Nanobody variants against sulfur carrier protein

Target, sulfur carrier protein: MSTISVNGKNLQTTHQTVQLVINELGLSQGRYAVEVDGELTPKSELAQLRIVEGMNIEVVQAVGGG

Starting nanobody binder, numbered sequentially along the chain: QVQLVESGGGLVQPGGSLRLSCAASGFTFSKDAMNWVRQPPGKGLEWVSGILGSGALTTYADSVEGRFTIIRDNDKKMVYLQMTSLKTEDTAVYYCAREGNSKRFGTGGGAEVEGQGTQVTVSS

Modelled complex:
């Protein structure tokens, strides 16, 4: 069990990967970008990126623009 | 028919522990986020904790974080609230509530109280 932050909200999770967390939170719809601990992380790596205690995840949805 | 039956409340001293149970029926339990909310004497409902359908994501109000643990058993259709380090401020009727169909975080917004609740009294 790990305590993490997603978009500023503290959560506790037993999910093993970042992909599983953002999928269950409903944040993986459409175009989005993910930063983990301040570093932009390619979407293709999220399924292999393991959750660790204290990890900070920011998910930014690409809305608007043209 | 949706039914939620809370139990496990009682009278405890400050610093004590209790475990609340919620038996659910009449809906597809494993897909719904579930919550504990409470109503202190003379006050409105206060969200306490939430758990998403898988059981793998949980959230807590700041006032209970580190003291309370929410758990679900999808096979038995049960939600539990393990309470420790109880304070007089935790005195309330506790209800379990399912999240509405649009919620995914197990927050307290839109939760509907459907059971009678279980009384927790923390008193010296």
């Amino acid at each position: 069990m790990s305590t993490i932050s997603v978009n500023g909200k503290n959560l506790q999770t037993t999910h093993q990967t970042v992909q599983l967390v953002i999928n269950e939170l409903g944040l993986s719809q459409g175009r989005y970008a993910v930063e983990v601990d301040g570093e932009l992380t390619p979407k293709s790596e999220l399924a292999q990126l393991r959750i660790v205690e204290g990890m900070n995840i920011e998910v930014v949805q690409a809305v608007g623009g043209g | 028919q949706v039914q939620l039956v809370e139990s496990g409340g009682g009278l405890v001293q400050p610093g004590g522990s209790l475990r609340l149970s919620c038996a659910a029926s009449g809906f597809t339990f494993s897909k719904d986020a579930m919550n504990w909310v409470r109503q202190p004497p003379g006050k409105g409902l206060e969200w306490v904790s939430g758990i998403l359908g898988s059981g793998a994501l949980t959230t807590y109000a700041d006032s209970v974080e580190g003291r309370f643990t929410i758990i679900r058993d999808n096979d038995k259709k049960m939600v539990y609230l393990q309470m420790t380090s109880l304070k007089t401020e935790d005195t309330a009727v506790y209800y379990c509530a399912r999240e509405g169909n649009s919620k995914r975080f197990g927050t307290g917004g839109g939760a509907e109280v459907e059971g009678q609740g279980t009384q927790v009294t923390v008193s010296s």

Every structure and binding outcome here comes from a calculation rather than a measurement.

Problem: What do L52V and L57W, both in the binder's CDR2 loop, do to the starting design?

Solution: They are predicted to impair binding severely. Binder L52 originally rests against target E24, and binder L57 lies among target L11, T13, H15, E24 and L25. The variant cannot be placed reliably. Tryptophan may crowd this patch between strand and helix, though either substitution could be responsible. The start remains the working design.

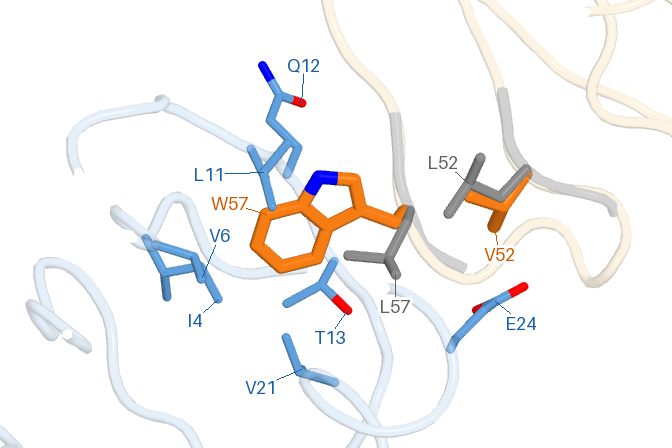
L52V and L57W overlaid on the starting pose near target L11, T13, V21 and E24, with old side chains gray, new ones orange and target residues blue. Only one of the repeated predictions is pictured each time, with dashes for its possible hydrogen bonds; the text counts only contacts that most of the models share.

Problem: How does T58I in CDR2 fare together with S102P in CDR3?

Solution: The modelled interaction gets stronger. Binder position 58 keeps its backbone hydrogen bond to the backbone of target Q12. Binder S102 has no lasting contact, whereas proline lays its nonpolar ring against target L25. That packing plausibly helps, although the pair shares the credit. Both enter the working design.

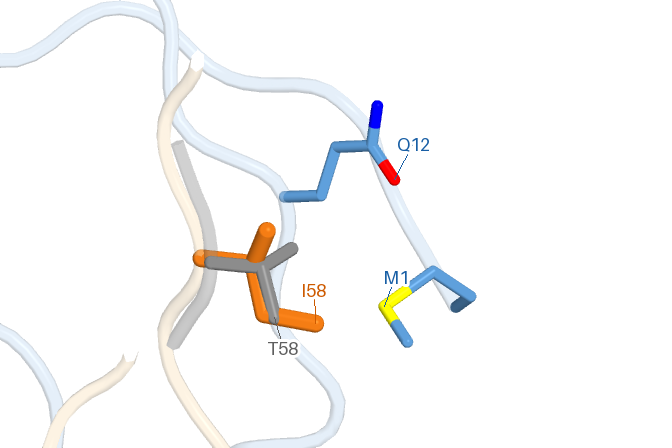
T58I beside target M1 and Q12.

Problem: What happens with L52K alone?

Solution: The calculation strongly disfavors it, and L52 stays. Leucine lies against target E24, while the lysine variant has no dependable binding position. A positive charge might seem suited to glutamate, but this site appears to prefer nonpolar packing, perhaps against the glutamate's carbon stem.

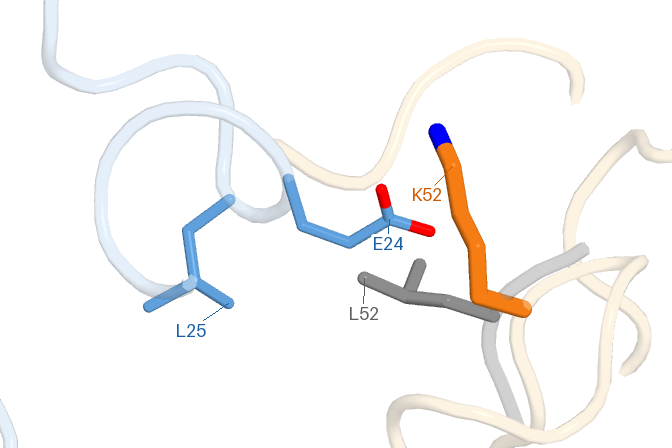
L52K beside target E24 and L25.

Problem: What is the effect of A56G in CDR2 with G110S in CDR3?

Solution: Predicted binding diminishes sharply, so neither is kept. Binder A56 hydrogen-bonds through its backbone to target T13 and T14 and touches H15, whereas binder G110 has no regular partner. The variant's placement is uncertain. Glycine may loosen a backbone that needs to hold its shape, but G110S cannot be excluded.

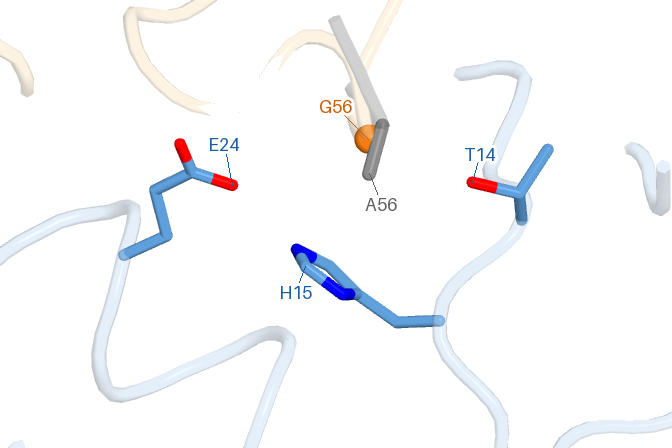
A56G near target T14, H15 and E24.

Problem: How does a variant carrying L57Y and P102N compare?

Solution: Its modelled interaction is far weaker, and it is dropped. In the working design, binder L57 nestles among target L11, T13, H15, V21, E24 and L25, and binder P102 also meets L25. No trustworthy complex emerges for the variant. Added bulk and polarity may both suit this largely nonpolar patch poorly.

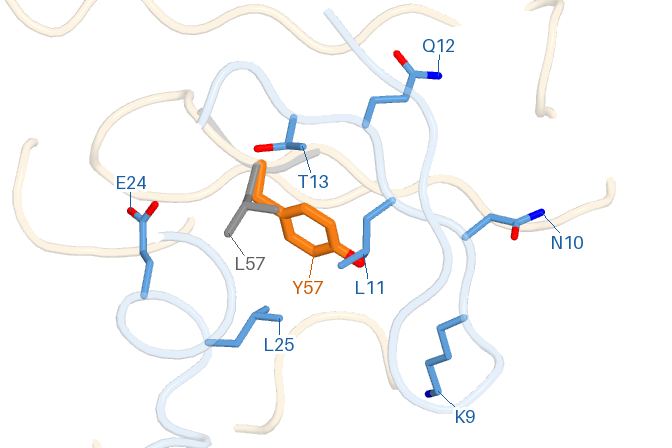
L57Y overlaid on the earlier pose near target L11, T13, E24 and L25.

Problem: What about the larger hydrophobic side chains of A56L and P102M?

Solution: The pair is heavily disfavored by the calculation and is set aside. It replaces the compact residues that touch target H15 and L25, respectively. The longer chains may not fit, but without a credible pose their contacts are unknown.

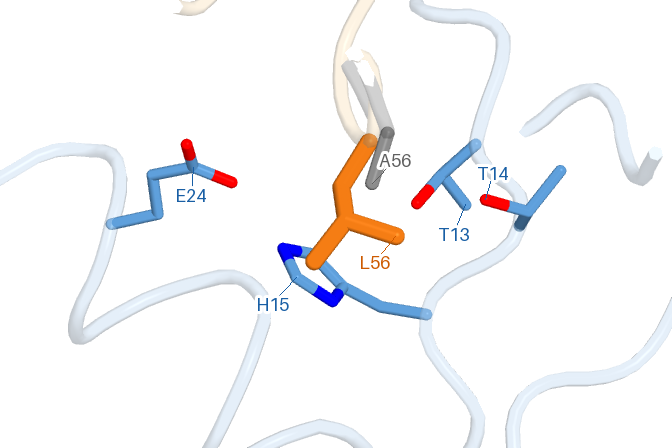
A56L overlaid on the earlier pose near target T13, T14, H15 and E24.

Problem: What follows from combining L57Q with K103L in CDR3?

Solution: Binding is predicted to be greatly impaired, leaving the working design unchanged. Binder L57 contacts hydrophobic target residues including L11, V21 and L25, while binder K103 only grazes target L25, G26 and Q61. The variant does not settle convincingly on the target. A polar amide at 57 is a plausible cause, though it is not tested alone.

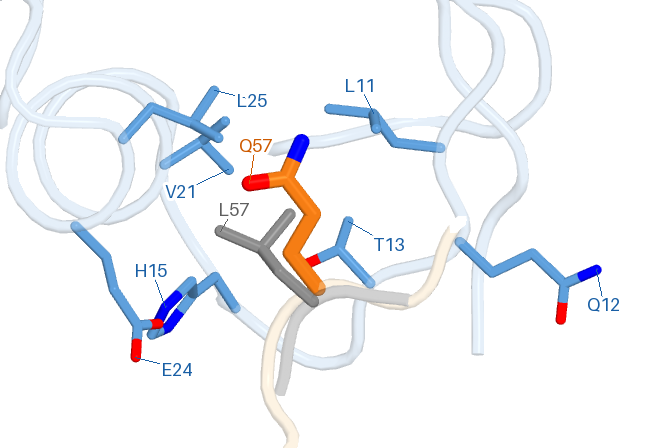
L57Q overlaid on the earlier pose near target L11, V21 and L25.

Problem: How do S54R and I58F perform together in CDR2?

Solution: The modelled interaction weakens greatly, and both are discarded. Binder S54 hydrogen-bonds to target E24 through backbone and side chain, and binder I58 pairs with the backbone of target Q12. The new arrangement is unresolved. Arginine may be too long to reproduce serine's close bonding, and phenylalanine may add a cost of its own.

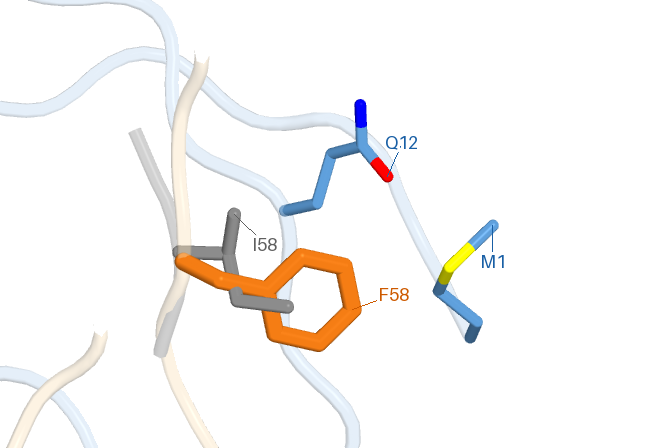
I58F beside target M1 and Q12.

Problem: What if A56G shrinks one side chain while L57F enlarges its neighbor?

Solution: This is predicted to diminish binding markedly, so A56 and L57 stay. Together they hold CDR2 against target T13 to H15 and the adjoining helix, and the variant has no reliable fit. A looser backbone, an oversized ring or both could account for that.

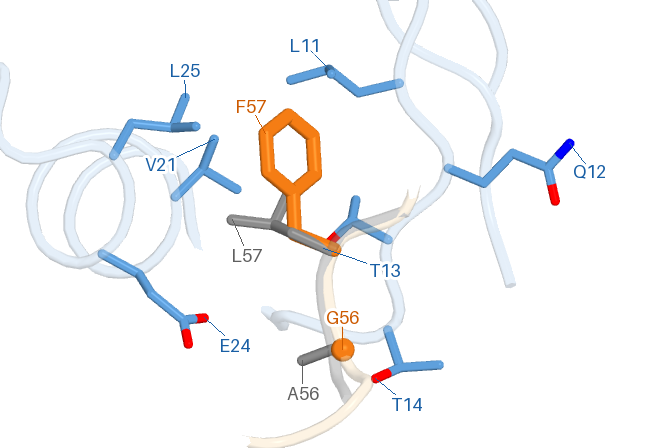
A56G and L57F overlaid on the earlier pose near target L11, T13, T14 and L25.

Problem: What do G109A and A111L, further along CDR3, do?

Solution: They are predicted to boost binding. Neither position touches the target consistently before or after, so their own contacts do not explain the result. Elsewhere, binder F105 gains a backbone hydrogen bond to target K9, which suggests an effect on loop shape. Both are carried forward.

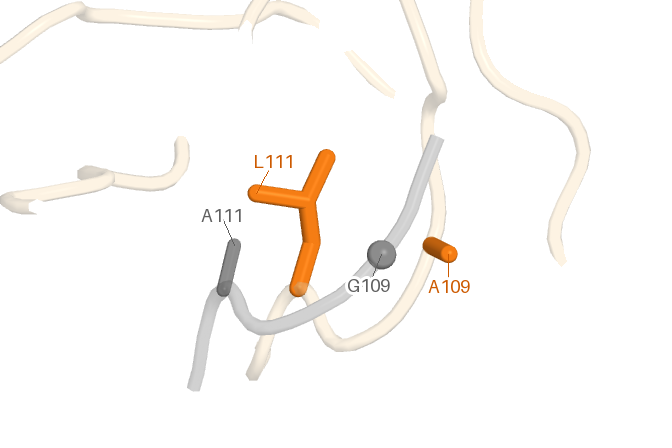
G109A and A111L, with no target residue near enough to draw.

Problem: How do A56G and L57F fare in this updated working design?

Solution: Again the calculation strongly disfavors them, and they are left out. Binder A56 and L57 make the same contacts as before, and replacing them again leaves the pose in doubt. The altered CDR3 apparently cannot compensate.

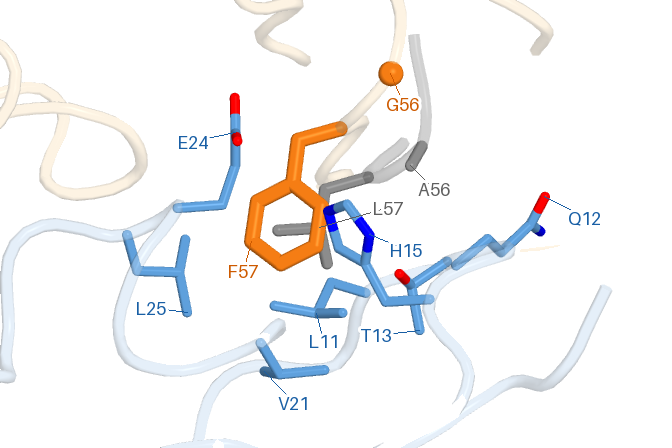
A56G and L57F near target L11, T13, H15, V21 and L25.

Problem: What does L57V do by itself?

Solution: It is predicted to improve binding. Leucine reaches target L11, T13, H15, V21, E24 and L25, yet valine touches only L11, so the contacts alone do not explain the gain. A shorter, beta-branched side chain may suit an extended backbone and let CDR2 sit with less strain. That would also fit the losses in variants with aromatic rings here. V57 joins the working design.

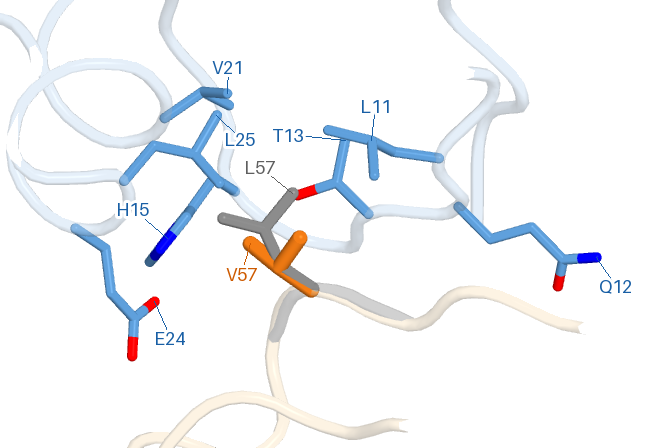
L57V near target L11, T13, H15, V21, E24 and L25.

Problem: What comes of pairing A56N with I58F?

Solution: The modelled interaction gets weaker. Binder N56 retains alanine's contacts and adds a hydrogen bond to target T14. Binder F58 keeps the backbone pairing and leans on target M1 and Q12, while binder T59 gains a bond to the backbone of target N10. These additions do not explain the loss, which may reflect strain or the cost of stripping water from polar groups. Neither substitution is retained.

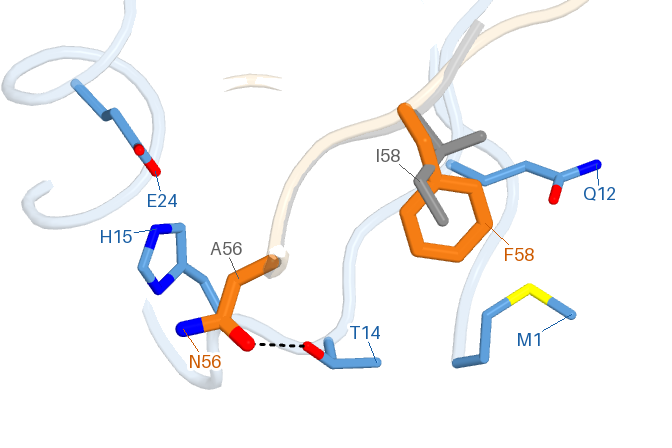
A56N and I58F near target M1, Q12, T14 and H15.

Problem: How does the small, polar substitution L52S fare?

Solution: The calculation disfavors it, and leucine remains. Binder L52 now covers target E24 and L25. Serine still touches E24 and hydrogen-bonds to it, but loses L25, and the backbone bond to target K9 shifts from binder F105 to G106. The new polar contact seems a poor trade for hydrophobic packing.

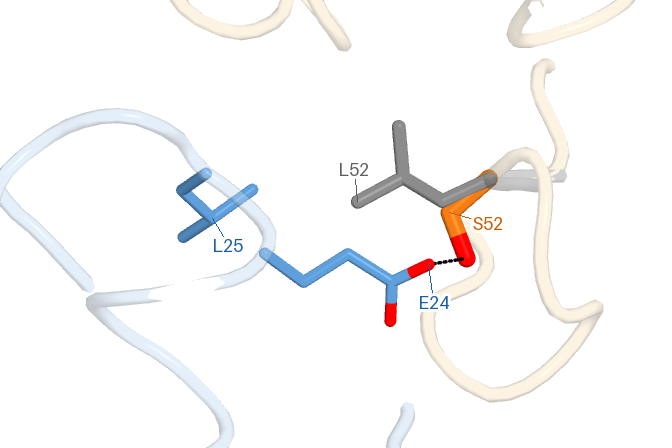
L52S beside target E24 and L25.

Problem: What is the result of S54A with P102Q?

Solution: Predicted binding is severely impaired, and the pair is rejected. Binder A54 loses serine's hydrogen bonds to target E24 and scarcely reaches it. Binder Q102 keeps contact with target L25 and adds a bond to the E24 backbone, while the bond to target K9 again moves to binder G106. Losing the serine is the likelier cause, though the effects are not separated.

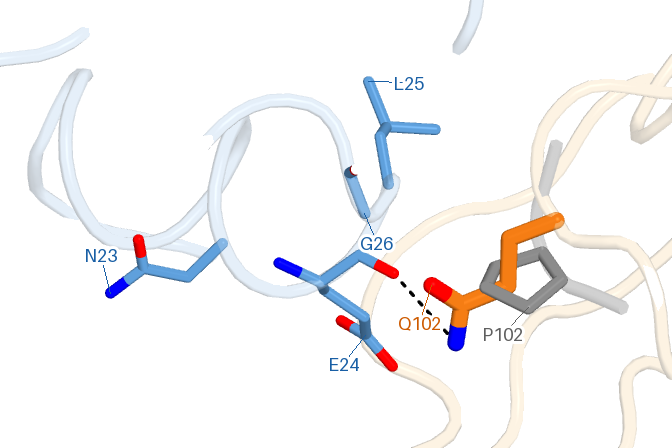
P102Q beside target N23, E24, L25 and G26.

Problem: What does I58P do?

Solution: It makes the modelled interaction much weaker, so I58 is kept. Isoleucine bonds backbone to backbone with target Q12, while the proline variant cannot be positioned with any certainty. Proline lacks an amide hydrogen and restricts the chain, which probably disrupts pairing with the target strand.

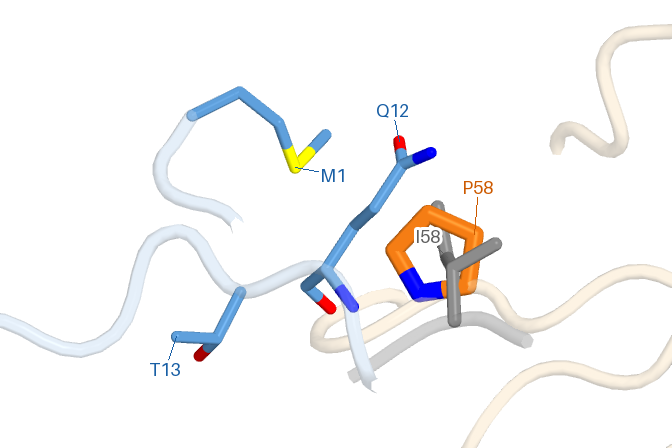
I58P overlaid on the earlier pose near target M1, Q12 and T13.

Problem: How does T59S, just after CDR2, combine with K103L?

Solution: The calculation favors this variant. Binder T59 rests on target L11, whereas serine instead hydrogen-bonds to the backbone of target N10. Binder K103 only brushes target K9, L25 and G26, while leucine settles against G26 in the loop after the helix. Either may help, and both are adopted. The result also points toward L57Q as the trouble in the earlier K103L variant.

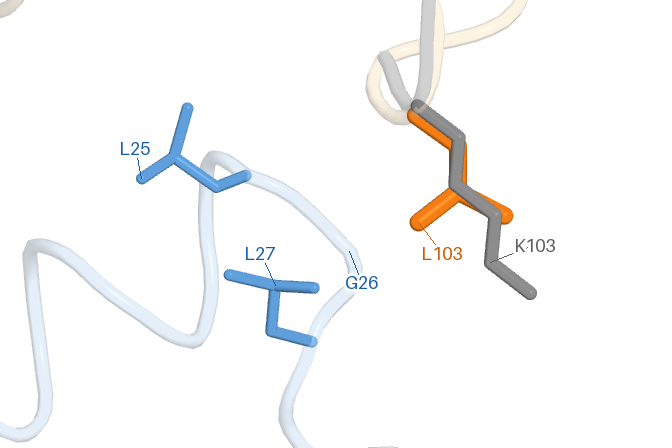
K103L beside target L25, G26 and L27.

Problem: What happens when L52W introduces a large aromatic ring?

Solution: Binding is predicted to diminish. Tryptophan keeps leucine's contacts with target E24 and L25 and adds L11, and binder V57 now reaches E24. However, binder P102 and L103 lose their hold on target L25 and G26. The ring seems to gain its space at the expense of CDR3, and L52 stays.

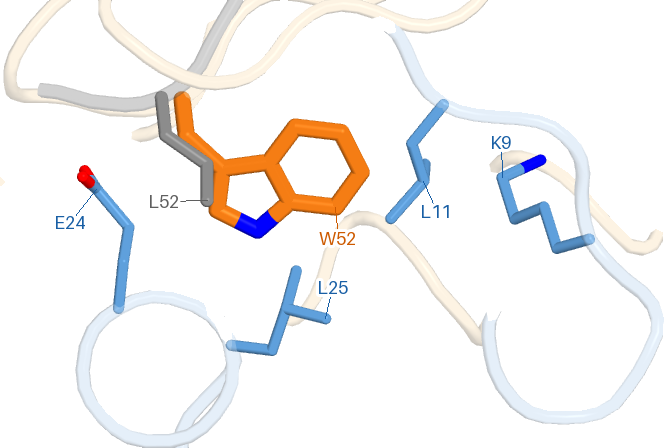
L52W near target K9, L11, E24 and L25.

The best design overall carries L57V, T58I, T59S, S102P, K103L, G109A and A111L. It is predicted to bind far better than the start, with a confidently modelled interface.

Its sequence is: QVQLVESGGGLVQPGGSLRLSCAASGFTFSKDAMNWVRQPPGKGLEWVSGILGSGAVISYADSVEGRFTIIRDNDKKMVYLQMTSLKTEDTAVYYCAREGNPLRFGTGAGLEVEGQGTQVTVSS

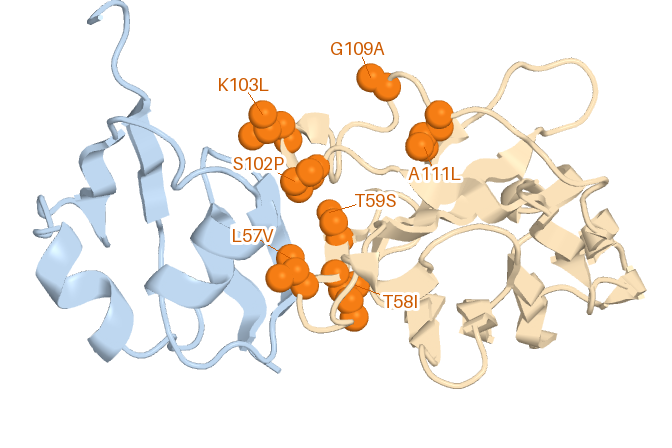
The whole final complex, with the target pale blue, the binder pale orange and side chains that differ from the start as orange spheres.

Against this target, the predictions favor a binder whose backbone at 56 and 58 bonds along target Q12 to T14. The preferred side chains are alanine at 56, a compact nonpolar valine at 57 against target L11, and isoleucine at 58. Binder S59 and Y60 extend this stretch to target N10 and Q12. At the target helix, they favor a medium hydrophobic leucine at 52 over E24 and L25, with binder S54 and the G53 backbone hydrogen-bonding to E24. In CDR3, nonpolar P102, L103 and F105 cover target L25, G26 and L11, and the G106 backbone bonds to target K9. Binder A109 and L111 appear to help indirectly.

The predictions disfavor proline at 58 and charged, small polar or very large residues at 52. From paired substitutions only, they also argue against replacing S54 or A56, against aromatic or polar residues at 57, and against phenylalanine at 58. Overall, they favor side chains that fit while preserving backbone pairing over those that simply touch more of the target.